Fitting a nanobody to the helix, strand and loop surface of ribosome-binding factor A

This site on ribosome-binding factor A, from a Burkholderiaceae bacterium, mixes greasy strand side chains, polar helix residues and the exposed backbone of a loop. The chemical problem is to cover the hydrocarbon without burying polar groups that have no partner. All structures and outcomes here are computed, with each effect inferred by comparing predicted interfaces, and none is measured.

Target: MKPATKPGRGLRIADQIQRDLAEMIQREVSVERAGLVTLTGVEVTPDYAHAKVYFTIIGAPVEAAQQILDNKAGYFHSLLFKRLTIHTIPRLTFVHDESVVRGIEIDRLIDQANKDLSG

Starting nanobody: QVQLQESGGGLVQAGGSLRLSCAASGSTGSIIGMGWYRQAPGKEREFVAGIFSNGHTNYADSVKGRFTISRDNDTVYLQMNSLKPEDTAVYYCAAAARDKDDGPLYLFYWGQGTQVTVSS

Co-folded model of the target and the binder:
């Protein structure tokens, strides 16, 4: 059961950053060069100084997407500064989210093991 | 709400060719990109080739000139020529679809994989 109160300010800011960055990435990052980038989560430090932005991609090598996002991190930070009304805008670090890819592979391995045991 | 089914894998001698197919079904109208990944035993899954709704294609350096990705409606093909033992892997089809109409978020879907084995 979730608490009746609203999520903490850090969680609300992380959610807002994720929505804003997803929109910015769609406009500013070439699909042809970086692939189709989606954000899987944002973690903001308690002092709001830093944010880890988790991403995954399809359609291009992940190293290309990583480099493009890293190169634009300062620019995205400046765009967030214009859009958000918080005192401190976190510095952005983009982290490839291998948990989504590993999660799919783990499910596949479990399915294969179950078939082997059954059959 | 997208299902992907790979086919066309198998055993082939080095220098040979295979064509993989990936049929998409379900809510396919929201798909904006499809591609192929592969995973060899003991290695991480790696990108092979991708194709977007506008026709643009990408290839991993290791397969450029040998592999060709193409699309016919909701089916994506990977023509694999000049196959090498290093190409041995499970090949996975992947698709990216919009989560909501014209939203900035994508949902990723994966097939179950098809085995490609290249013998020397």
């Amino acid at each position: 059961m979730k608490p009746a109160t609203k999520p903490g300010r850090g969680l609300r800011i992380a959610d807002q950053i994720q929505r804003d960055l997803a929109e910015m990435i769609q406009r500013e990052v070439s699909v042809e060069r970086a692939g189709l980038v989606t954000l899987t989560g944002v973690e903001v430090t308690p002092d709001y100084a830093h944010a880890k932005v988790y991403f995954t991609i399809i359609g291009a090598p992940v190293e290309a997407a990583q480099q493009i996002l890293d190169n634009k991190a300062g620019y995205f930070h400046s765009l967030l500064f214009k859009r958000l009304t918080i005192h401190t805008i976190p510095r952005l670090t983009f982290v490839h989210d291998e948990s989504v890819v590993r999660g799919i592979e783990i499910d596949r391995l479990i399915d294969q093991a179950n078939k082997d045991l059954s059959g | 709400q997208v299902q992907l089914q790979e086919s066309g894998g198998g055993l082939v001698q080095a220098g040979g060719s295979l064509r993989l197919s990936c049929a998409a079904s379900g809510s396919t109208g929201s798909i904006i990109g499809m591609g192929w990944y592969r995973q060899a035993p003991g290695k991480e899954r790696e990108f092979v080739a991708g194709i977007f709704s506008n026709g643009h294609t990408n290839y991993a350096d290791s397969v450029k000139g040998r592999f060709t990705i193409s699309r016919d409606n909701d089916t994506v093909y990977l023509q694999m020529n000049s196959l090498k033992p290093e190409d041995t892997a499970v090949y996975y089809c992947a698709a990216a679809a919009r989560d909501k109409d014209d939203g900035p978020l994508y949902l990723f879907y994966w097939g179950q994989g098809t085995q490609v084995t290249v013998s020397s």

Numbering runs sequentially along each chain, without an antibody scheme. At the start, the binder's framework residues Y37 and F47 cover the target's I58 to P61 stretch. In CDR2, F52 lies on target V31, G35, L36 and G59, while N54, H56 and N58 hydrogen-bond to target E32. CDR3 reaches the target's strands and helix residue A22. Mutations always refer to the binder, and each trial builds on the best design so far.

Trial 1 is G33E+P104A. G33, in CDR1, grazes target L36, and P104, in CDR3, rests on target A22. Computationally, this binder binds less well than the starting design, which stays. No reliable pose emerges. A carboxylate beside leucine may be costly to bury, or alanine may loosen the loop.

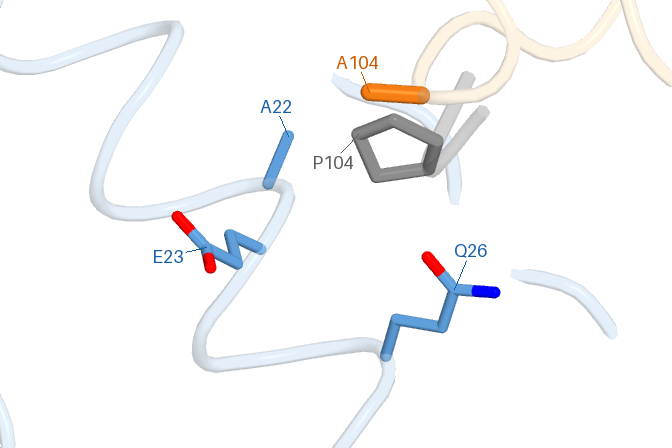
P104A is laid onto the earlier pose near target A22, E23 and Q26, with the old side chain gray, the new one orange and target residues blue. In every panel, a dashed line is a polar contact in that particular model; some don't hold up in repeat predictions, and the text doesn't count them.

Trial 2 is G33F+G103P+L105A+F108Q. G33 grazes target L36. In CDR3, G103 brushes target Q26, L105 brushes A22 and T38, and F108 covers T38 and T56 to I58. The modelled complex seems more tightly bound, and all four mutations carry forward. In a shifted pose, F33 covers target I58 and G59, P103 meets L36, and A105 touches T38 and hydrogen-bonds through its backbone to T56. Q108 has no lasting contact, but P104 and L107 reach target I58. New nonpolar cover there may offset the loss of F108, though no mutation can be credited alone.

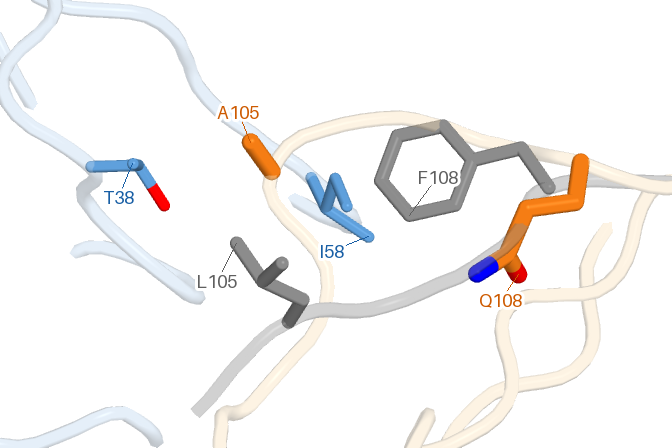
F108Q and L105A appear near target T38 and I58, with the old binder laid onto the new pose.

Trial 3 is F52W+Y106P. F52 sits against target V31 and G59, and Y106, in CDR3, now only grazes target I58. This binder is expected to bind far less avidly than the best design so far and is dropped. Its placement is uncertain. Tryptophan may be too bulky here, while proline constrains the loop and removes a backbone hydrogen-bond donor.

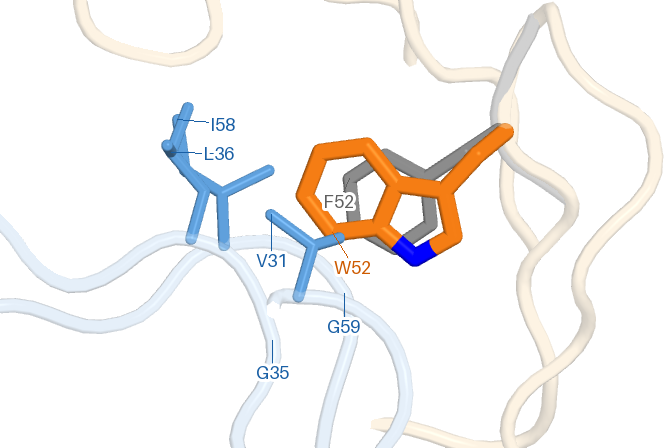
F52W is laid onto the earlier pose beside target V31, L36 and G59.

Trial 4 is H56F+N58K, both in CDR2. H56 lies against target E32 and hydrogen-bonds to its backbone, and N58 bonds to the backbone of target G59. Predicted affinity declines sharply, so neither is kept. No dependable pose is found. Phenylalanine cannot replace histidine's hydrogen bond, and lysine may overreach a backbone partner that suits a short amide.

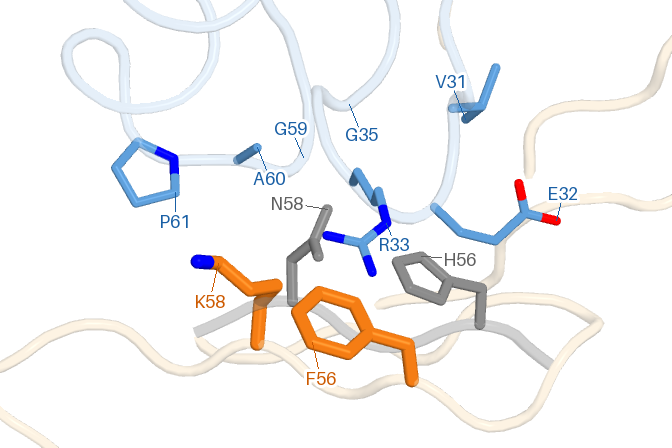
N58K and H56F are shown near target E32, G59 and A60.

Trial 5 is F52Y+A105D. F52 contacts target V31 and G59, while A105 touches target T38 and bonds to T56. Computationally, the pair binds much less well than the best design so far and is set aside. The model cannot place it with confidence. Pressing aspartate's charge against the strands is a plausible cost, though the pairing leaves the cause open.

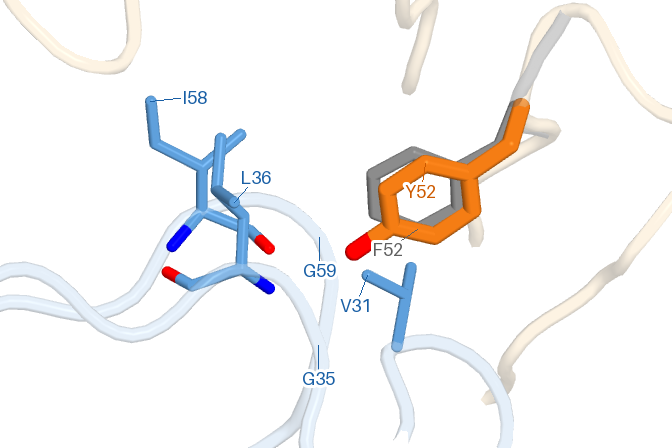
F52Y is laid onto the earlier pose among target V31, G35 and G59.

Trial 6 is I32M+F33N+A105L+L107F. In CDR1, I32 skims target L36 and F33 covers I58 and G59. In CDR3, A105 meets target T38 and T56, and L107 meets I58. The predicted complex seems far more loosely bound, and nothing carries forward. There is no trustworthy pose to inspect. Asparagine may cover isoleucine poorly, and the two enlarged CDR3 side chains may crowd the strands.

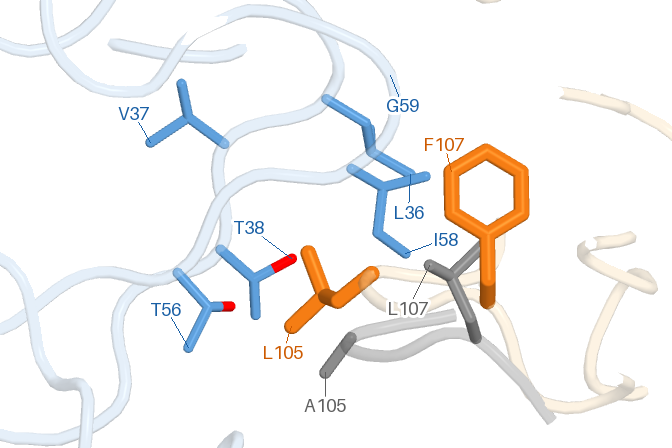
A105L and L107F are laid onto the earlier pose near target T38, T56 and I58.

Trial 7 is P104W+A105T. P104 lies on target L36 and I58, and A105 on T38, with its backbone bond to T56. This binder is expected to bind more avidly and becomes the best design so far. The pose shifts, putting W104 across target A22, E23 and Q26. T105 keeps T38 but loses the bond. Elsewhere, I32 regains target L36, Y37 meets I58 and N54 bonds to E32, while L107 leaves I58. The gain may reflect this overall reseating as much as either side chain.

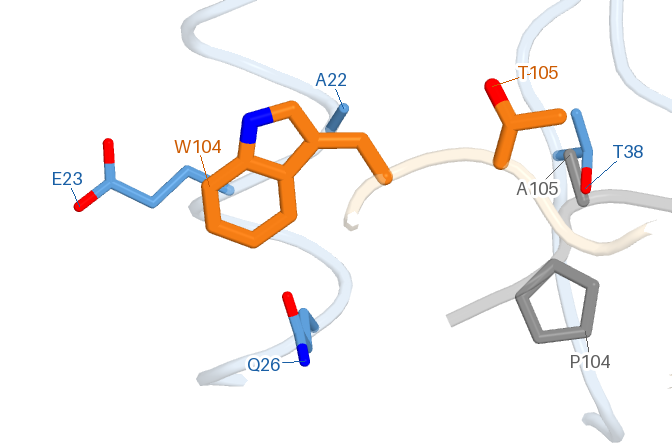
P104W and A105T appear with target A22, E23, Q26 and T38, with the old binder laid onto the new pose.

Trial 8 is I32V+F52L+A94V+Y106Q. I32 touches target L36, F52 spans V31, L36 and G59, and A94, at the base of CDR3, grazes I58. Y106 lies on target L36 and V37 and bonds through its backbone to T38. Predicted affinity falls steeply, and the set is discarded. The binder shifts, with V32 still on target L36, V94 on I58 and A96 off it. L52 contacts target V31 and E32, while Q106 hydrogen-bonds to T38 and the L36 backbone. Those bonds probably fail to repay the loss of two rings from L36.

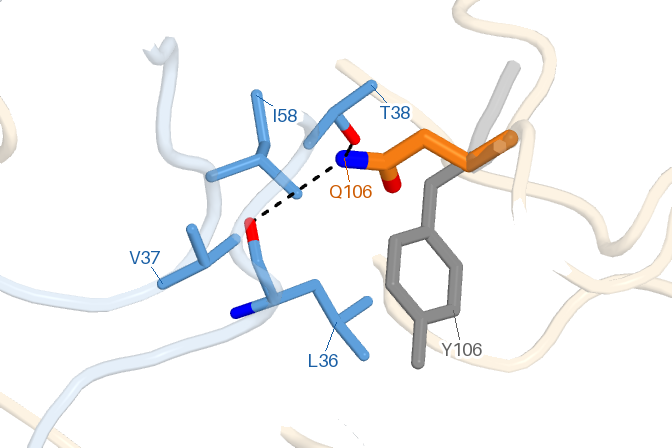
Y106Q is shown beside target L36, V37 and T38.

Trial 9 is F52R+N58D. F52 covers target V31, L36 and G59, and N58 bonds to the backbones of target E32 and G59. Computationally, this binder binds far less well, leaving the best design so far unchanged. No convincing pose results. Arginine would bring charge onto a greasy patch, and aspartate cannot donate hydrogen bonds as asparagine does.

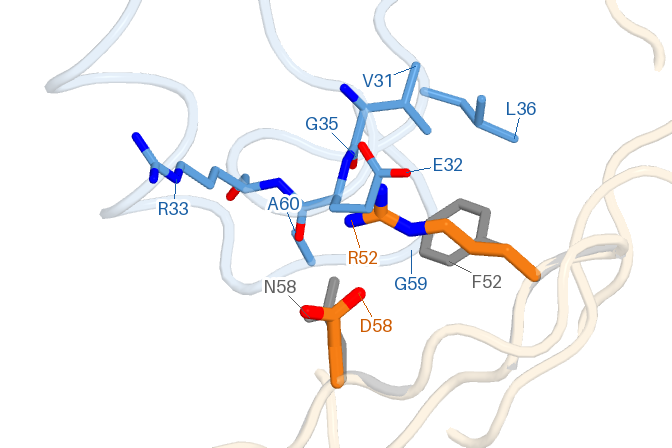
F52R and N58D are laid onto the earlier pose near target V31, E32, L36 and G59.

Trial 10 is F33V+D99S+W104Y+T105G. F33 covers target I58 and G59, W104 lies on A22, E23 and Q26, and T105 touches T38. D99, in CDR3, has no regular partner. The modelled complex seems much more loosely bound, so these are dropped. The pose is unresolved. Shrinking three contacting side chains together may remove too much support.

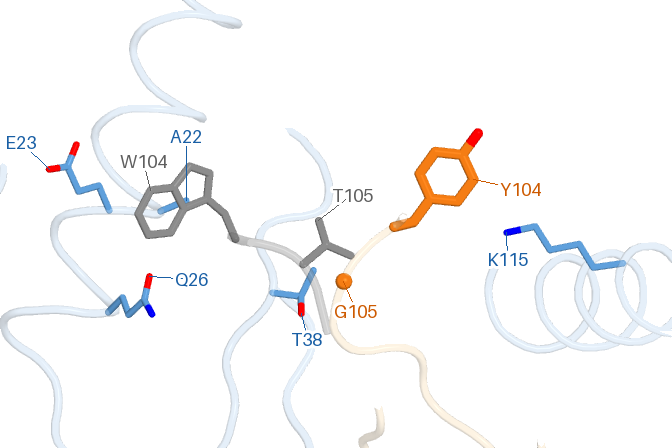
W104Y and T105G are laid onto the earlier pose near target A22, E23, Q26 and T38.

Trial 11 is F33V+T105S, replacing the ring on target I58 and G59 and the threonine on target T38. This binder is predicted to bind less avidly than the best design so far and is not kept. In a shifted pose, V33 touches target L36 and I58 but misses G59, and S105 only brushes Q26. Y37 and Q108 gain hydrogen bonds to target I57 and T56, but F52 leaves L36, and Y106 loses V37 and its T38 bond. The smaller side chains appear to weaken the hold on that strand.

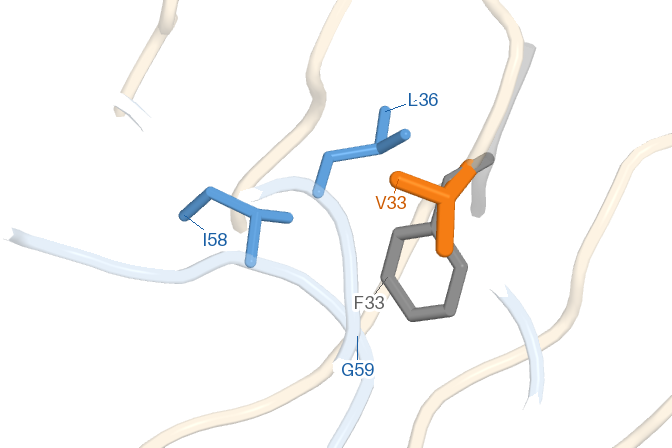
F33V is shown with target L36, I58 and G59.

Trial 12 is F52Y+Y109F. F52 rests on target V31, L36 and G59, while Y109, in CDR3, makes no consistent contact. Predicted affinity is essentially unchanged, and the best design so far stands. F109 also stays clear. Y52 keeps the ring's contacts and adds hydrogen bonds to the target's V31 and G59 backbones, perhaps just repaying the hydroxyl's loss of water. This points toward A105D as the liability in trial 5, although that background differs.

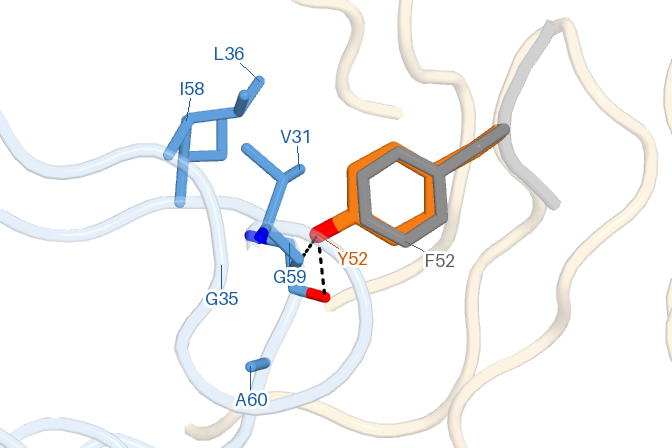
F52Y is shown among target V31, L36 and G59.

Trial 13 is F33M+F52G. Both rings touch target G59, with F33 also on I58 and F52 on V31 and L36. Computationally, the variant binds much less well than the best design so far and is rejected. It has no well-defined pose. Glycine probably leaves a hollow at position 52, and flexible methionine may replace a flat ring poorly.

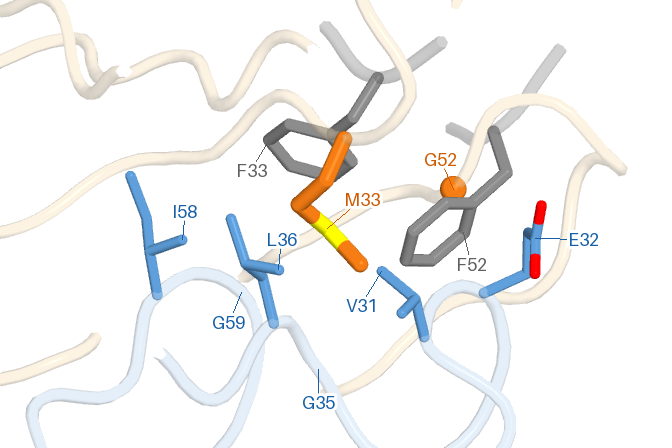
F33M and F52G are shown near target V31, L36, I58 and G59.

Trial 14 is I32A+W104T. I32 contacts target L36, and W104 spans target A22, E23 and Q26. The modelled complex seems more tightly bound, and both mutations are kept. A32 merely grazes target L36, and T104 retains A22 and Q26. As the pose shifts, F52 gains target G35, Y106 loses V37, and binder E44 moves away from target E98. Easing that repulsion between negative charges may help, and tryptophan's bulk appears dispensable.

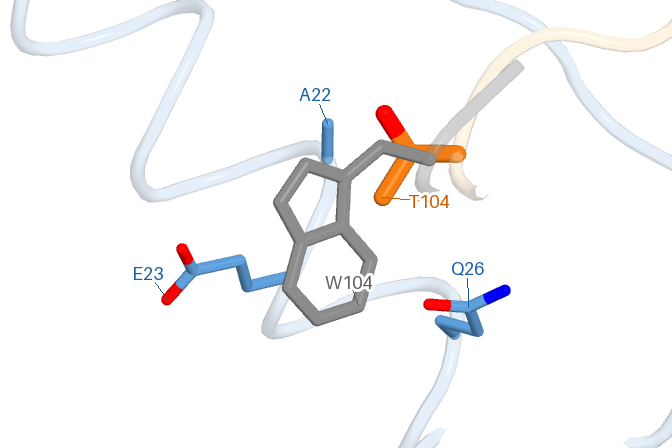
W104T is shown beside target A22, E23 and Q26.

Trial 15 is N58Y+Y106F. N58 bonds to the backbones of target E32 and G59, while Y106 lies on target L36 and bonds through its backbone to T38. The binder is expected to bind far less avidly, so the best design so far remains. No credible pose appears. Phenylalanine could preserve both Y106 contacts, making the loss of the compact N58 amide the likelier cause.

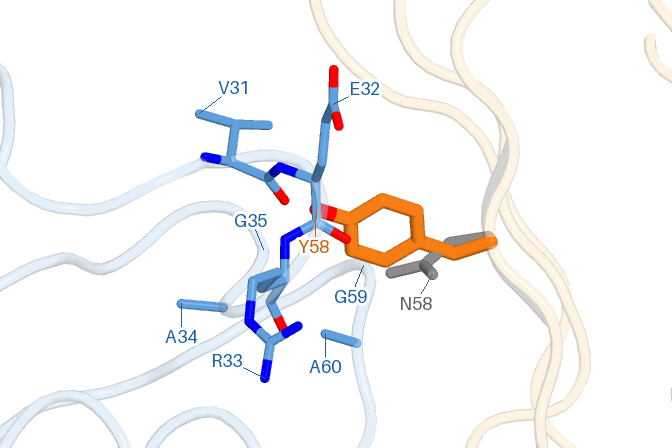
N58Y is laid onto the earlier pose near target E32, G59 and A60.

Trial 16 is F33V+T104Y. F33 covers target I58 and G59, and T104 touches target A22 and Q26. Predicted affinity drops heavily, and the pair is discarded. V33 again trades target G59 for L36, and Y104 adds E23. R45 gains target V101 and Q108 bonds to T56, but T105 loses T38 and binder E44 again nears target E98. The lost ring and renewed repulsion may outweigh the added contacts.

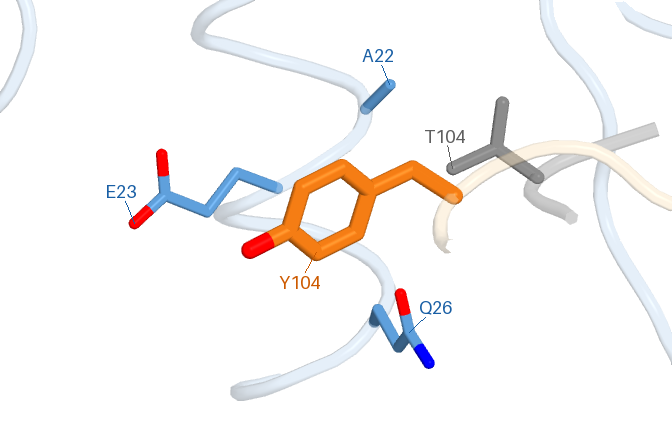
T104Y is shown against target A22, E23 and Q26.

Trial 17 is A94S+Y106I. A94 grazes target I58, and Y106 holds target L36 and T38. Computationally, this binder binds far less well than the best design so far and is not adopted. S94 loses contact, and I106 only skims target T38 and I58. H56 gains a bond to target E32, but Y37 leaves I58, T105 leaves T38, P103 loses its backbone bond to Q26, and binder E44 approaches target E98. Branched isoleucine may seat CDR3 poorly on the strand.

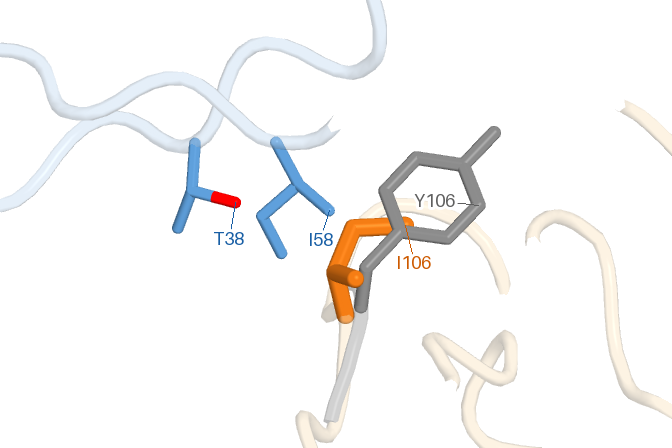
Y106I appears near target T38 and I58, with the old binder laid onto the new pose.

The best design overall comes from trial 14 and carries I32A+G33F+G103P+P104T+L105T+F108Q relative to the start. It is predicted to bind far better than the starting nanobody, with moderate confidence in its interface.

Final nanobody: QVQLQESGGGLVQAGGSLRLSCAASGSTGSIAFMGWYRQAPGKEREFVAGIFSNGHTNYADSVKGRFTISRDNDTVYLQMNSLKPEDTAVYYCAAAARDKDDPTTYLQYWGQGTQVTVSS

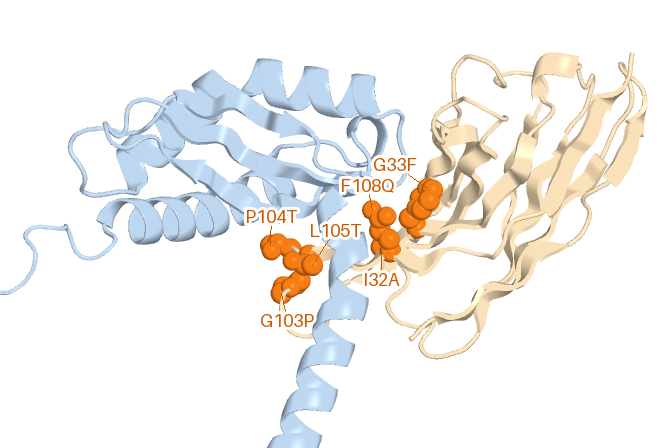
The final complex shows the target in pale blue, the binder in pale orange and side chains that differ from the start as orange spheres.

The predictions favor aromatic cover for the target's hydrophobic strands and adjoining loop. Binder F33 and Y37 cover target I58, helped by A96 and Q108, while F47 covers G59 to P61. Position 52 suits phenylalanine or tyrosine over target V31, L36 and G59, and Y106 covers target L36 while bonding through its backbone to T38. At the polar margins, the predictions favor binder N58 bonding to the target's E32 and G59 backbones, H56 against E32, and compact T105 on T38. Binder P103 and T104 meet the helix at target Q26, although position 104 follows no simple size rule.

Because mutations come in groups, the cautions are inferences. The predictions argue against shrinking the rings at binder positions 33, 52 and 106, replacing N58, placing charge on the greasy patch, and bringing binder E44 close to target E98. They give no reason to trade nonpolar cover for extra hydrogen bonds.